# Nanobody substitutions against a bacterial HPt domain

The starting design is a nanobody that sits against the helices of a bacterial HPt domain-containing protein, using all three CDR loops and part of its framework.

Target sequence: MEERRFKVYVDSELSEIVPVFLSNRRKDIELISRALESEDFESIKRVGHMMKGSGGGYGFDFITDLGRKIEEAAGKRDEVRVRRYMEELLLFLDTVEVVYR

Starting design: DVQLVESGGGSVQAGGSLRLSCAASGRTSSIYETAWFRQAPGKEREFVVAIEVKYGYTSYADSVKGRFTISVDNAKDTVYLQMNSLKPEDTAVYYCAALARNEERGKFKLYWGLGTQVTVSS

Modelled complex:
Amino acid sequence: MEERRFKVYVDSELSEIVPVFLSNRRKDIELISRALESEDFESIKRVGHMMKGSGGGYGFDFITDLGRKIEEAAGKRDEVRVRRYMEELLLFLDTVEVVYR
Amino acid sequence: DVQLVESGGGSVQAGGSLRLSCAASGRTSSIYETAWFRQAPGKEREFVVAIEVKYGYTSYADSVKGRFTISVDNAKDTVYLQMNSLKPEDTAVYYCAALARNEERGKFKLYWGLGTQVTVSS
């Protein structure tokens, strides 16, 4: 039975704040969903930009990559790709195992 | 480096209010997130509230939702924690923490203040 699909190594001094960081990425999904309904691709682009800028600080390269992709897709107003990347983000958040070292 | 100084702690009766301040200095533009943690005697330090300063996302521990409010004054590089409807179980040392980029490679580091005591009497 597979419960984890991703393993990420993070500096142990960040252990008390990583859960908050990951929880805020779920809020990114909610924000993007609302912004898609109102065709507010500028807000989606800003969220992607912030994900790209913050993921690497922890070691979450996958979040950095998704941030870049969301930023690019929003710049093209490509709703289909934005929704696809949101699904990938949700799957990552649901399945990531964080290992502190 | 980032330095954090908490203030506003003190003693109050149950049902009262206090407002904590966390003043940041140094490389404050590198701060991504500020949080409050607390540690009661004999217990592990626990999360209370956080704010991602650029987007204003807030996260509250369930035990404080509806009673505590975090806010930011960017002009003063200061984060506030308004604590209302205080209970004896809120008694703890409250620590401010800031997540900021280290100087070398843009990796995050978590900076801590020295803490401020909050005591709530029944």

Numbering is sequential along each chain, and substitutions are always in the binder. Its CDR2 lies near target Asn24, Asp28 and Met50, its CDR1 and CDR3 approach the target stretch from Gly53 to Tyr58, and its framework meets target Glu16 and Val20. All structures and binding outcomes here are computed, not measured.

## 1. Lys109→Met

Q: What does Lys109→Met in CDR3 do to the starting design?

A: The predicted effect is negative. Either side chain only grazes target Glu13 and Leu14, but neighbouring binder Phe108 loses its packing against target Leu14 and its backbone hydrogen bond with Gly57. That may outweigh a new salt bridge from binder Lys107 to target Asp11.

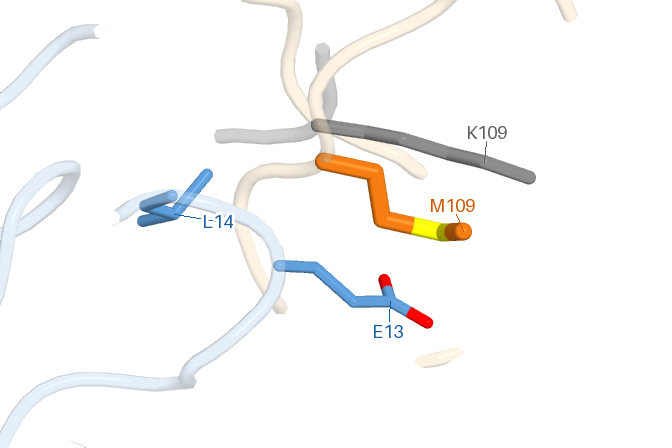
Lys109→Met near target Glu13 and Leu14, with the old side chain gray, the new one orange and target residues blue. Each close-up shows one of several predicted models, with close polar atoms joined by dashes; the text follows the consensus of the predictions, so the two can differ.

## 2. Glu52→Leu

Q: How does Glu52→Leu in CDR2 compare with the start?

A: It has a positive predicted effect, and this variant becomes the parent sequence, the base for further substitutions. Glutamate hydrogen-bonds to target Asn24 and forms a salt bridge with Arg25. Leucine gives these up and merely brushes target Met50, against which binder Tyr57 now packs. Perhaps those polar bonds do not repay the cost of stripping water from glutamate.

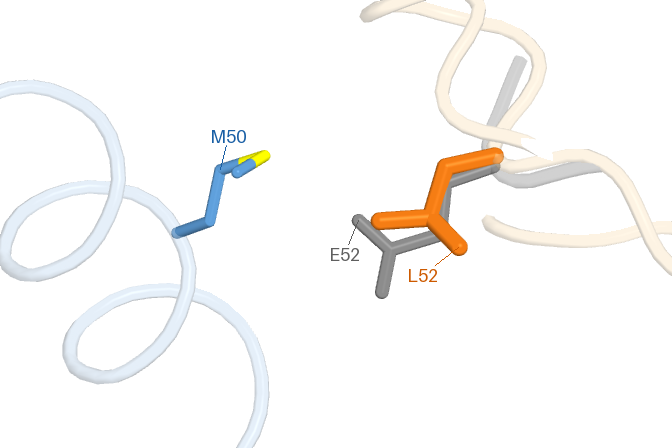
Glu52→Leu near target Met50, with the old binder laid onto the new pose.

## 3. Arg101→Gln

Q: What follows from Arg101→Gln in CDR3?

A: The effect is predicted to be negative. Arginine hydrogen-bonds to the backbone of target Gly53, whereas glutamine, possibly too short, finds no lasting contact. Binder Phe108 also leaves target Ser54.

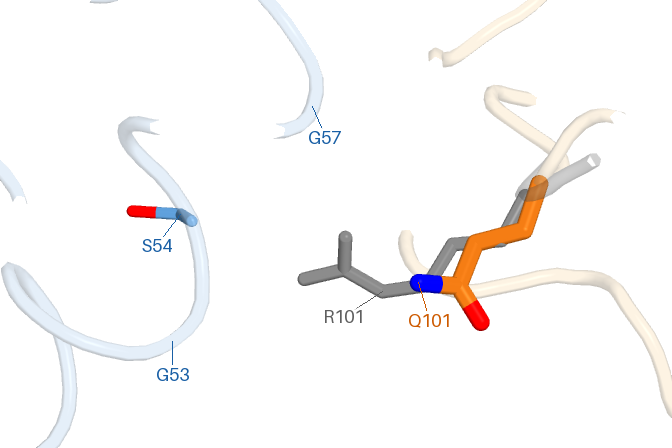
Arg101→Gln near target Gly53, Ser54 and Gly57.

## 4. Tyr55→Trp

Q: Tyr55→Trp enlarges a CDR2 ring. How does it fare?

A: The prediction is strongly negative. Tryptophan keeps tyrosine's contact with target Met50 and spreads onto Gly53 and Ser54. Binder Arg101 loses its bond to that glycine, and binder Tyr32 and Phe108 lose the serine, suggesting that the larger ring crowds them out.

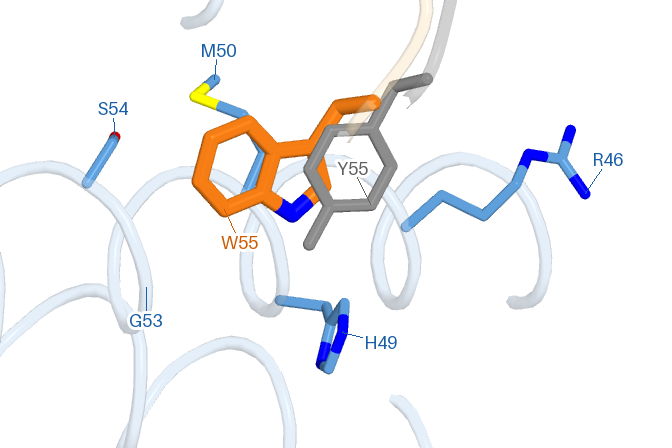
Tyr55→Trp near target Met50, Gly53 and Ser54.

## 5. Tyr57→Phe

Q: What happens when Tyr57→Phe removes a hydroxyl from CDR2?

A: A large negative effect is predicted. Both rings rest on target Met50, and phenylalanine adds Leu31, so the contacts do not explain the drop. A polar tip may matter near target Asp28.

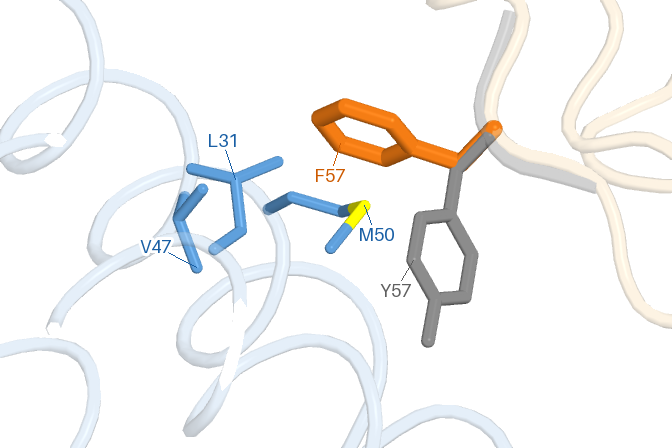
Tyr57→Phe near target Leu31, Val47 and Met50, with the old binder laid onto the new pose.

## 6. Arg101→Ser

Q: How does a small polar side chain perform in Arg101→Ser?

A: Its predicted effect is negative. The hydrogen bond to target Gly53 disappears, and serine makes no stable contact, probably for lack of reach.

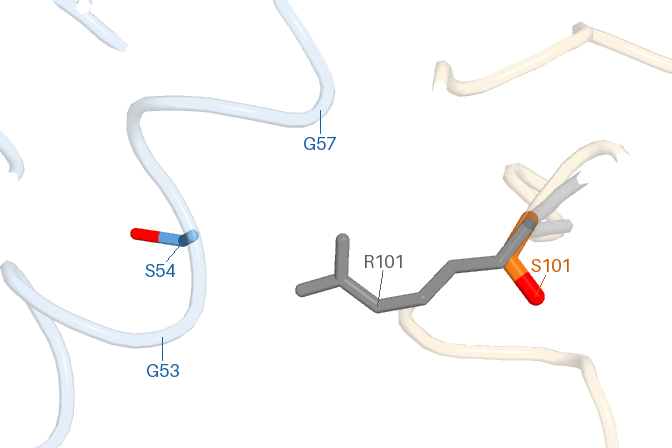
Arg101→Ser near target Gly53, Ser54 and Gly57.

## 7. Lys109→His

Q: What comes of Lys109→His?

A: The predicted effect is strongly negative. Histidine packs against target Glu13 and hydrogen-bonds to it, where lysine hardly makes contact, so the cause is not evident. Methionine and the usually neutral histidine both remove a positive charge, which may be useful near this glutamate.

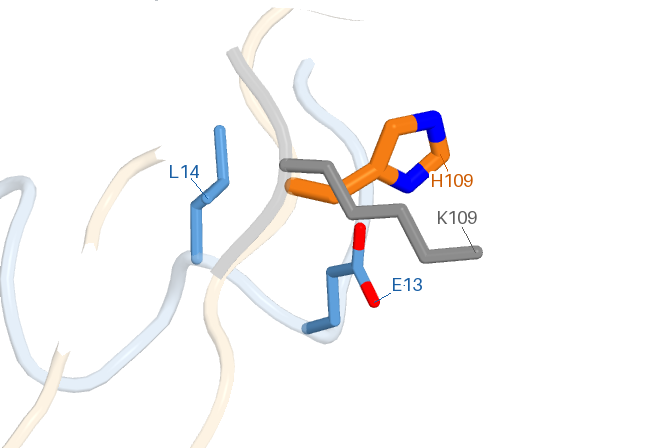
Lys109→His near target Glu13 and Leu14.

## 8. Arg101→Phe

Q: Arg101→Phe puts a ring into CDR3. What is the result?

A: It is sharply negative in the prediction. Arginine's bond to target Gly53 is impossible for a phenyl ring, but the variant cannot be placed reliably, so its contacts are unknown.

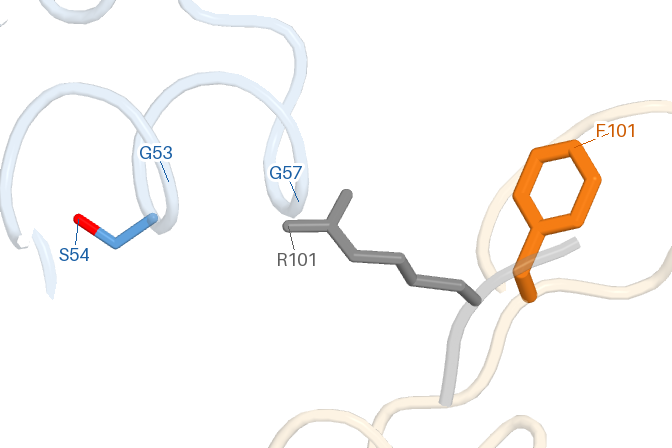
Arg101→Phe with target Gly53, Ser54 and Gly57.

## 9. Glu33→Leu

Q: What does Glu33→Leu do in CDR1?

A: It has a large negative predicted effect. Glutamate only skims target Ile17 and Tyr58, while leucine packs against Ile17. That gain does not explain the result, though a polar group may be preferred beside the tyrosine hydroxyl.

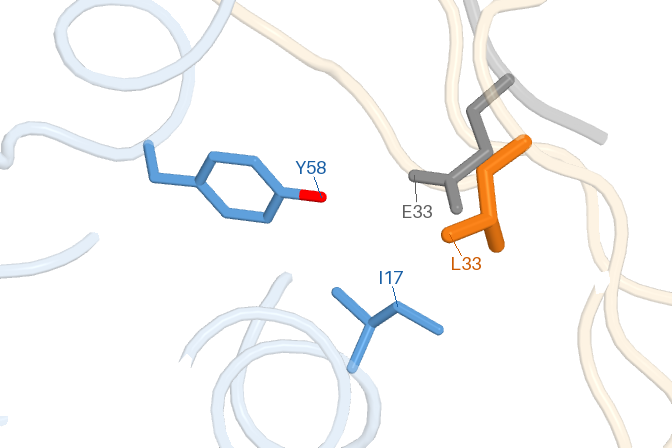
Glu33→Leu near target Ile17 and Tyr58.

## 10. Arg101→Met

Q: How does Arg101→Met compare with the parent sequence?

A: The predicted effect is about neutral, and arginine stays. Methionine loses the bond to target Gly53 and lightly touches Gly57, so that bond seems dispensable. Given the results for glutamine, serine and phenylalanine, a long, flexible chain with a nonpolar stem may be what counts.

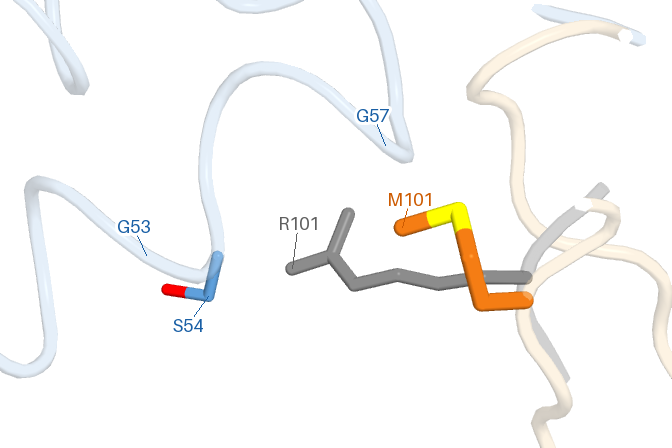
Arg101→Met near target Gly53, Ser54 and Gly57.

## 11. Tyr57→Arg

Q: What happens when Tyr57→Arg adds a charge to CDR2?

A: A positive effect is predicted, making this the parent sequence. Arginine preserves the packing against target Met50 and adds a salt bridge with Asp28. This pairing apparently outweighs any repulsion from nearby target Arg25.

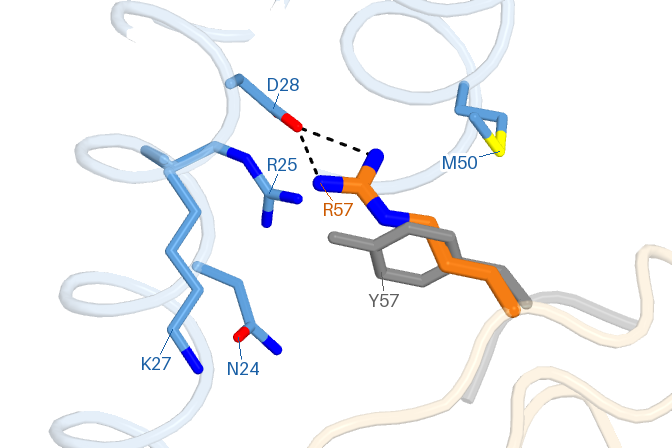
Tyr57→Arg near target Arg25, Asp28 and Met50.

## 12. Arg57→Ile

Q: How does a branched hydrocarbon fare in Arg57→Ile?

A: The predicted effect is heavily negative. No trustworthy pose emerges, but isoleucine cannot form arginine's salt bridge with target Asp28, a plausible cost.

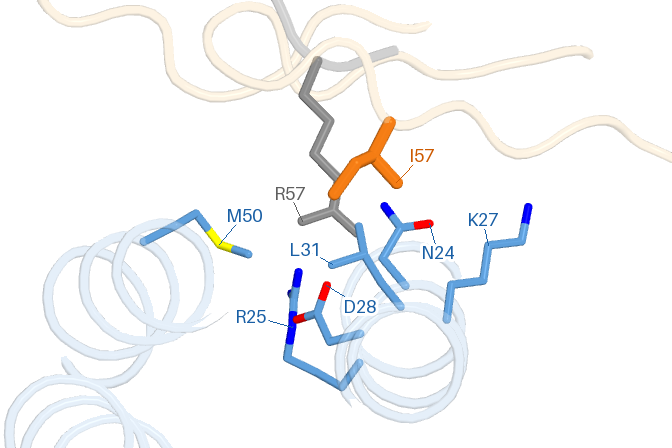
Arg57→Ile with target Arg25, Asp28 and Met50.

## 13. Tyr32→His

Q: What follows from Tyr32→His in CDR1?

A: The predicted effect is positive, and histidine joins the parent sequence. Like tyrosine it lies against target Ser54, but it also hydrogen-bonds to it, probably helped by its compact, polar ring. Elsewhere, binder Glu33 gains a hydrogen bond to target Tyr58, and binder Leu99 replaces Leu110 against target Ile17.

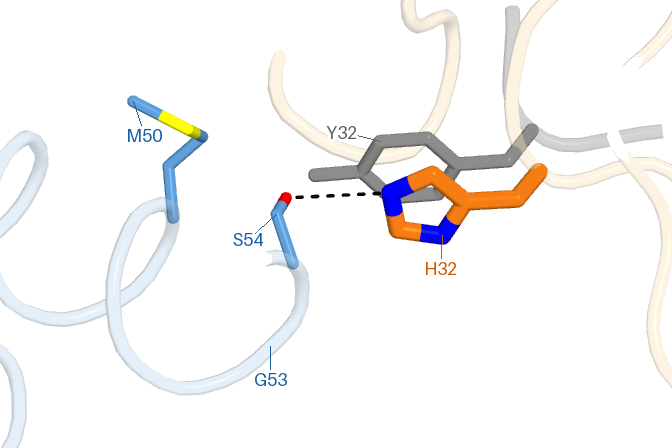
Tyr32→His near target Met50, Gly53 and Ser54.

## 14. Leu99→Arg

Q: What does Leu99→Arg do in CDR3?

A: Its effect is predicted to be strongly negative. Leucine sits against target Ile17 and Tyr58. Arginine trades Ile17 for target Leu14 and hydrogen-bonds to Tyr58 and the Gly56 backbone. Meanwhile, binder His32 and Arg101 lose their bonds to target Ser54 and Gly53. Fitting a long, charged chain into this nonpolar patch seems to disturb its surroundings.

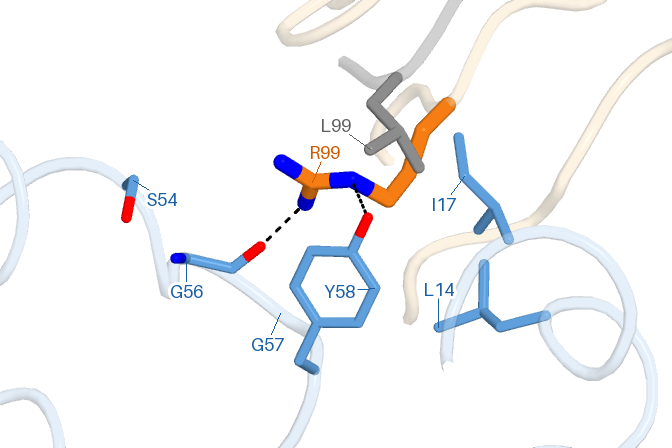
Leu99→Arg near target Leu14, Ile17, Gly56 and Tyr58.

## 15. Leu110→Tyr

Q: How does Leu110→Tyr in CDR3 turn out?

A: The prediction shows a large negative effect. Leucine hydrogen-bonds through its backbone to target Glu13, while the variant's pose is too uncertain to interpret. Tyrosine has the same backbone, so its bulk may be the problem.

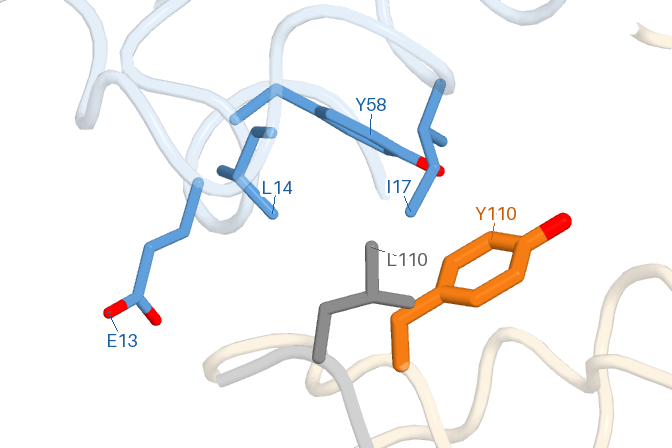
Leu110→Tyr with target Glu13, Leu14, Ile17 and Tyr58.

## 16. Arg57→Ser

Q: What comes of shortening a CDR2 side chain with Arg57→Ser?

A: The predicted effect is negative. Serine loses the salt bridge with target Asp28 and scarcely reaches Met50, suggesting that polarity without length is insufficient here.

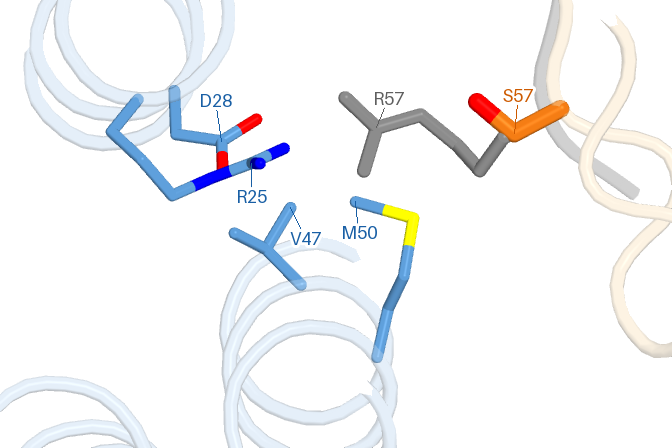
Arg57→Ser near target Arg25, Asp28 and Met50.

## What this target wants

The best design carries Glu52→Leu, Tyr57→Arg and Tyr32→His. It is predicted to be far better than the start, with a confidently modelled interface.

Final design: DVQLVESGGGSVQAGGSLRLSCAASGRTSSIHETAWFRQAPGKEREFVVAILVKYGRTSYADSVKGRFTISVDNAKDTVYLQMNSLKPEDTAVYYCAALARNEERGKFKLYWGLGTQVTVSS

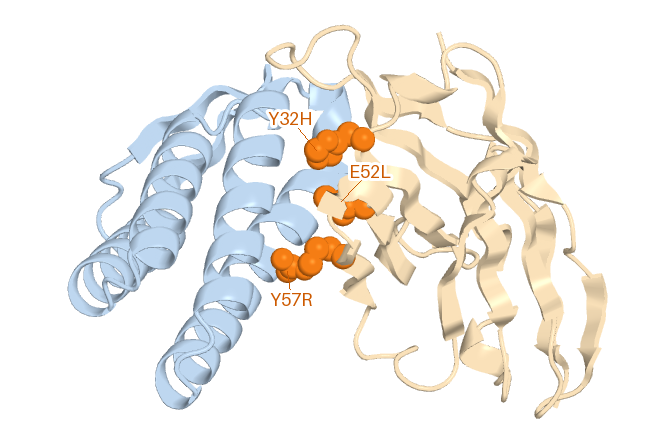
The final complex, with the target pale blue, the binder pale orange and side chains that differ from the start as orange spheres.

The predictions favor a binder that covers target Met50 with Leu52, Tyr55 and Arg57, the last being long and positively charged to pair with target Asp28. In CDR1 they favor polar His32 and Glu33 as partners for target Ser54 and Tyr58.

In CDR3, they favor nonpolar Leu99 against target Ile17 and Tyr58, a long, flexible arginine or methionine at binder position 101, and binder Lys109, which ends up in a salt bridge with target Glu13. Binder Phe108 and framework Phe37, Arg45, Phe47 and Trp112 also carry the modelled interface, though no variant tests them.

The predictions disfavor bulkier rings at binder positions 55, 101 and 110, nonpolar replacements at 33 and 57, and arginine at 99, even where such substitutions add contacts of their own.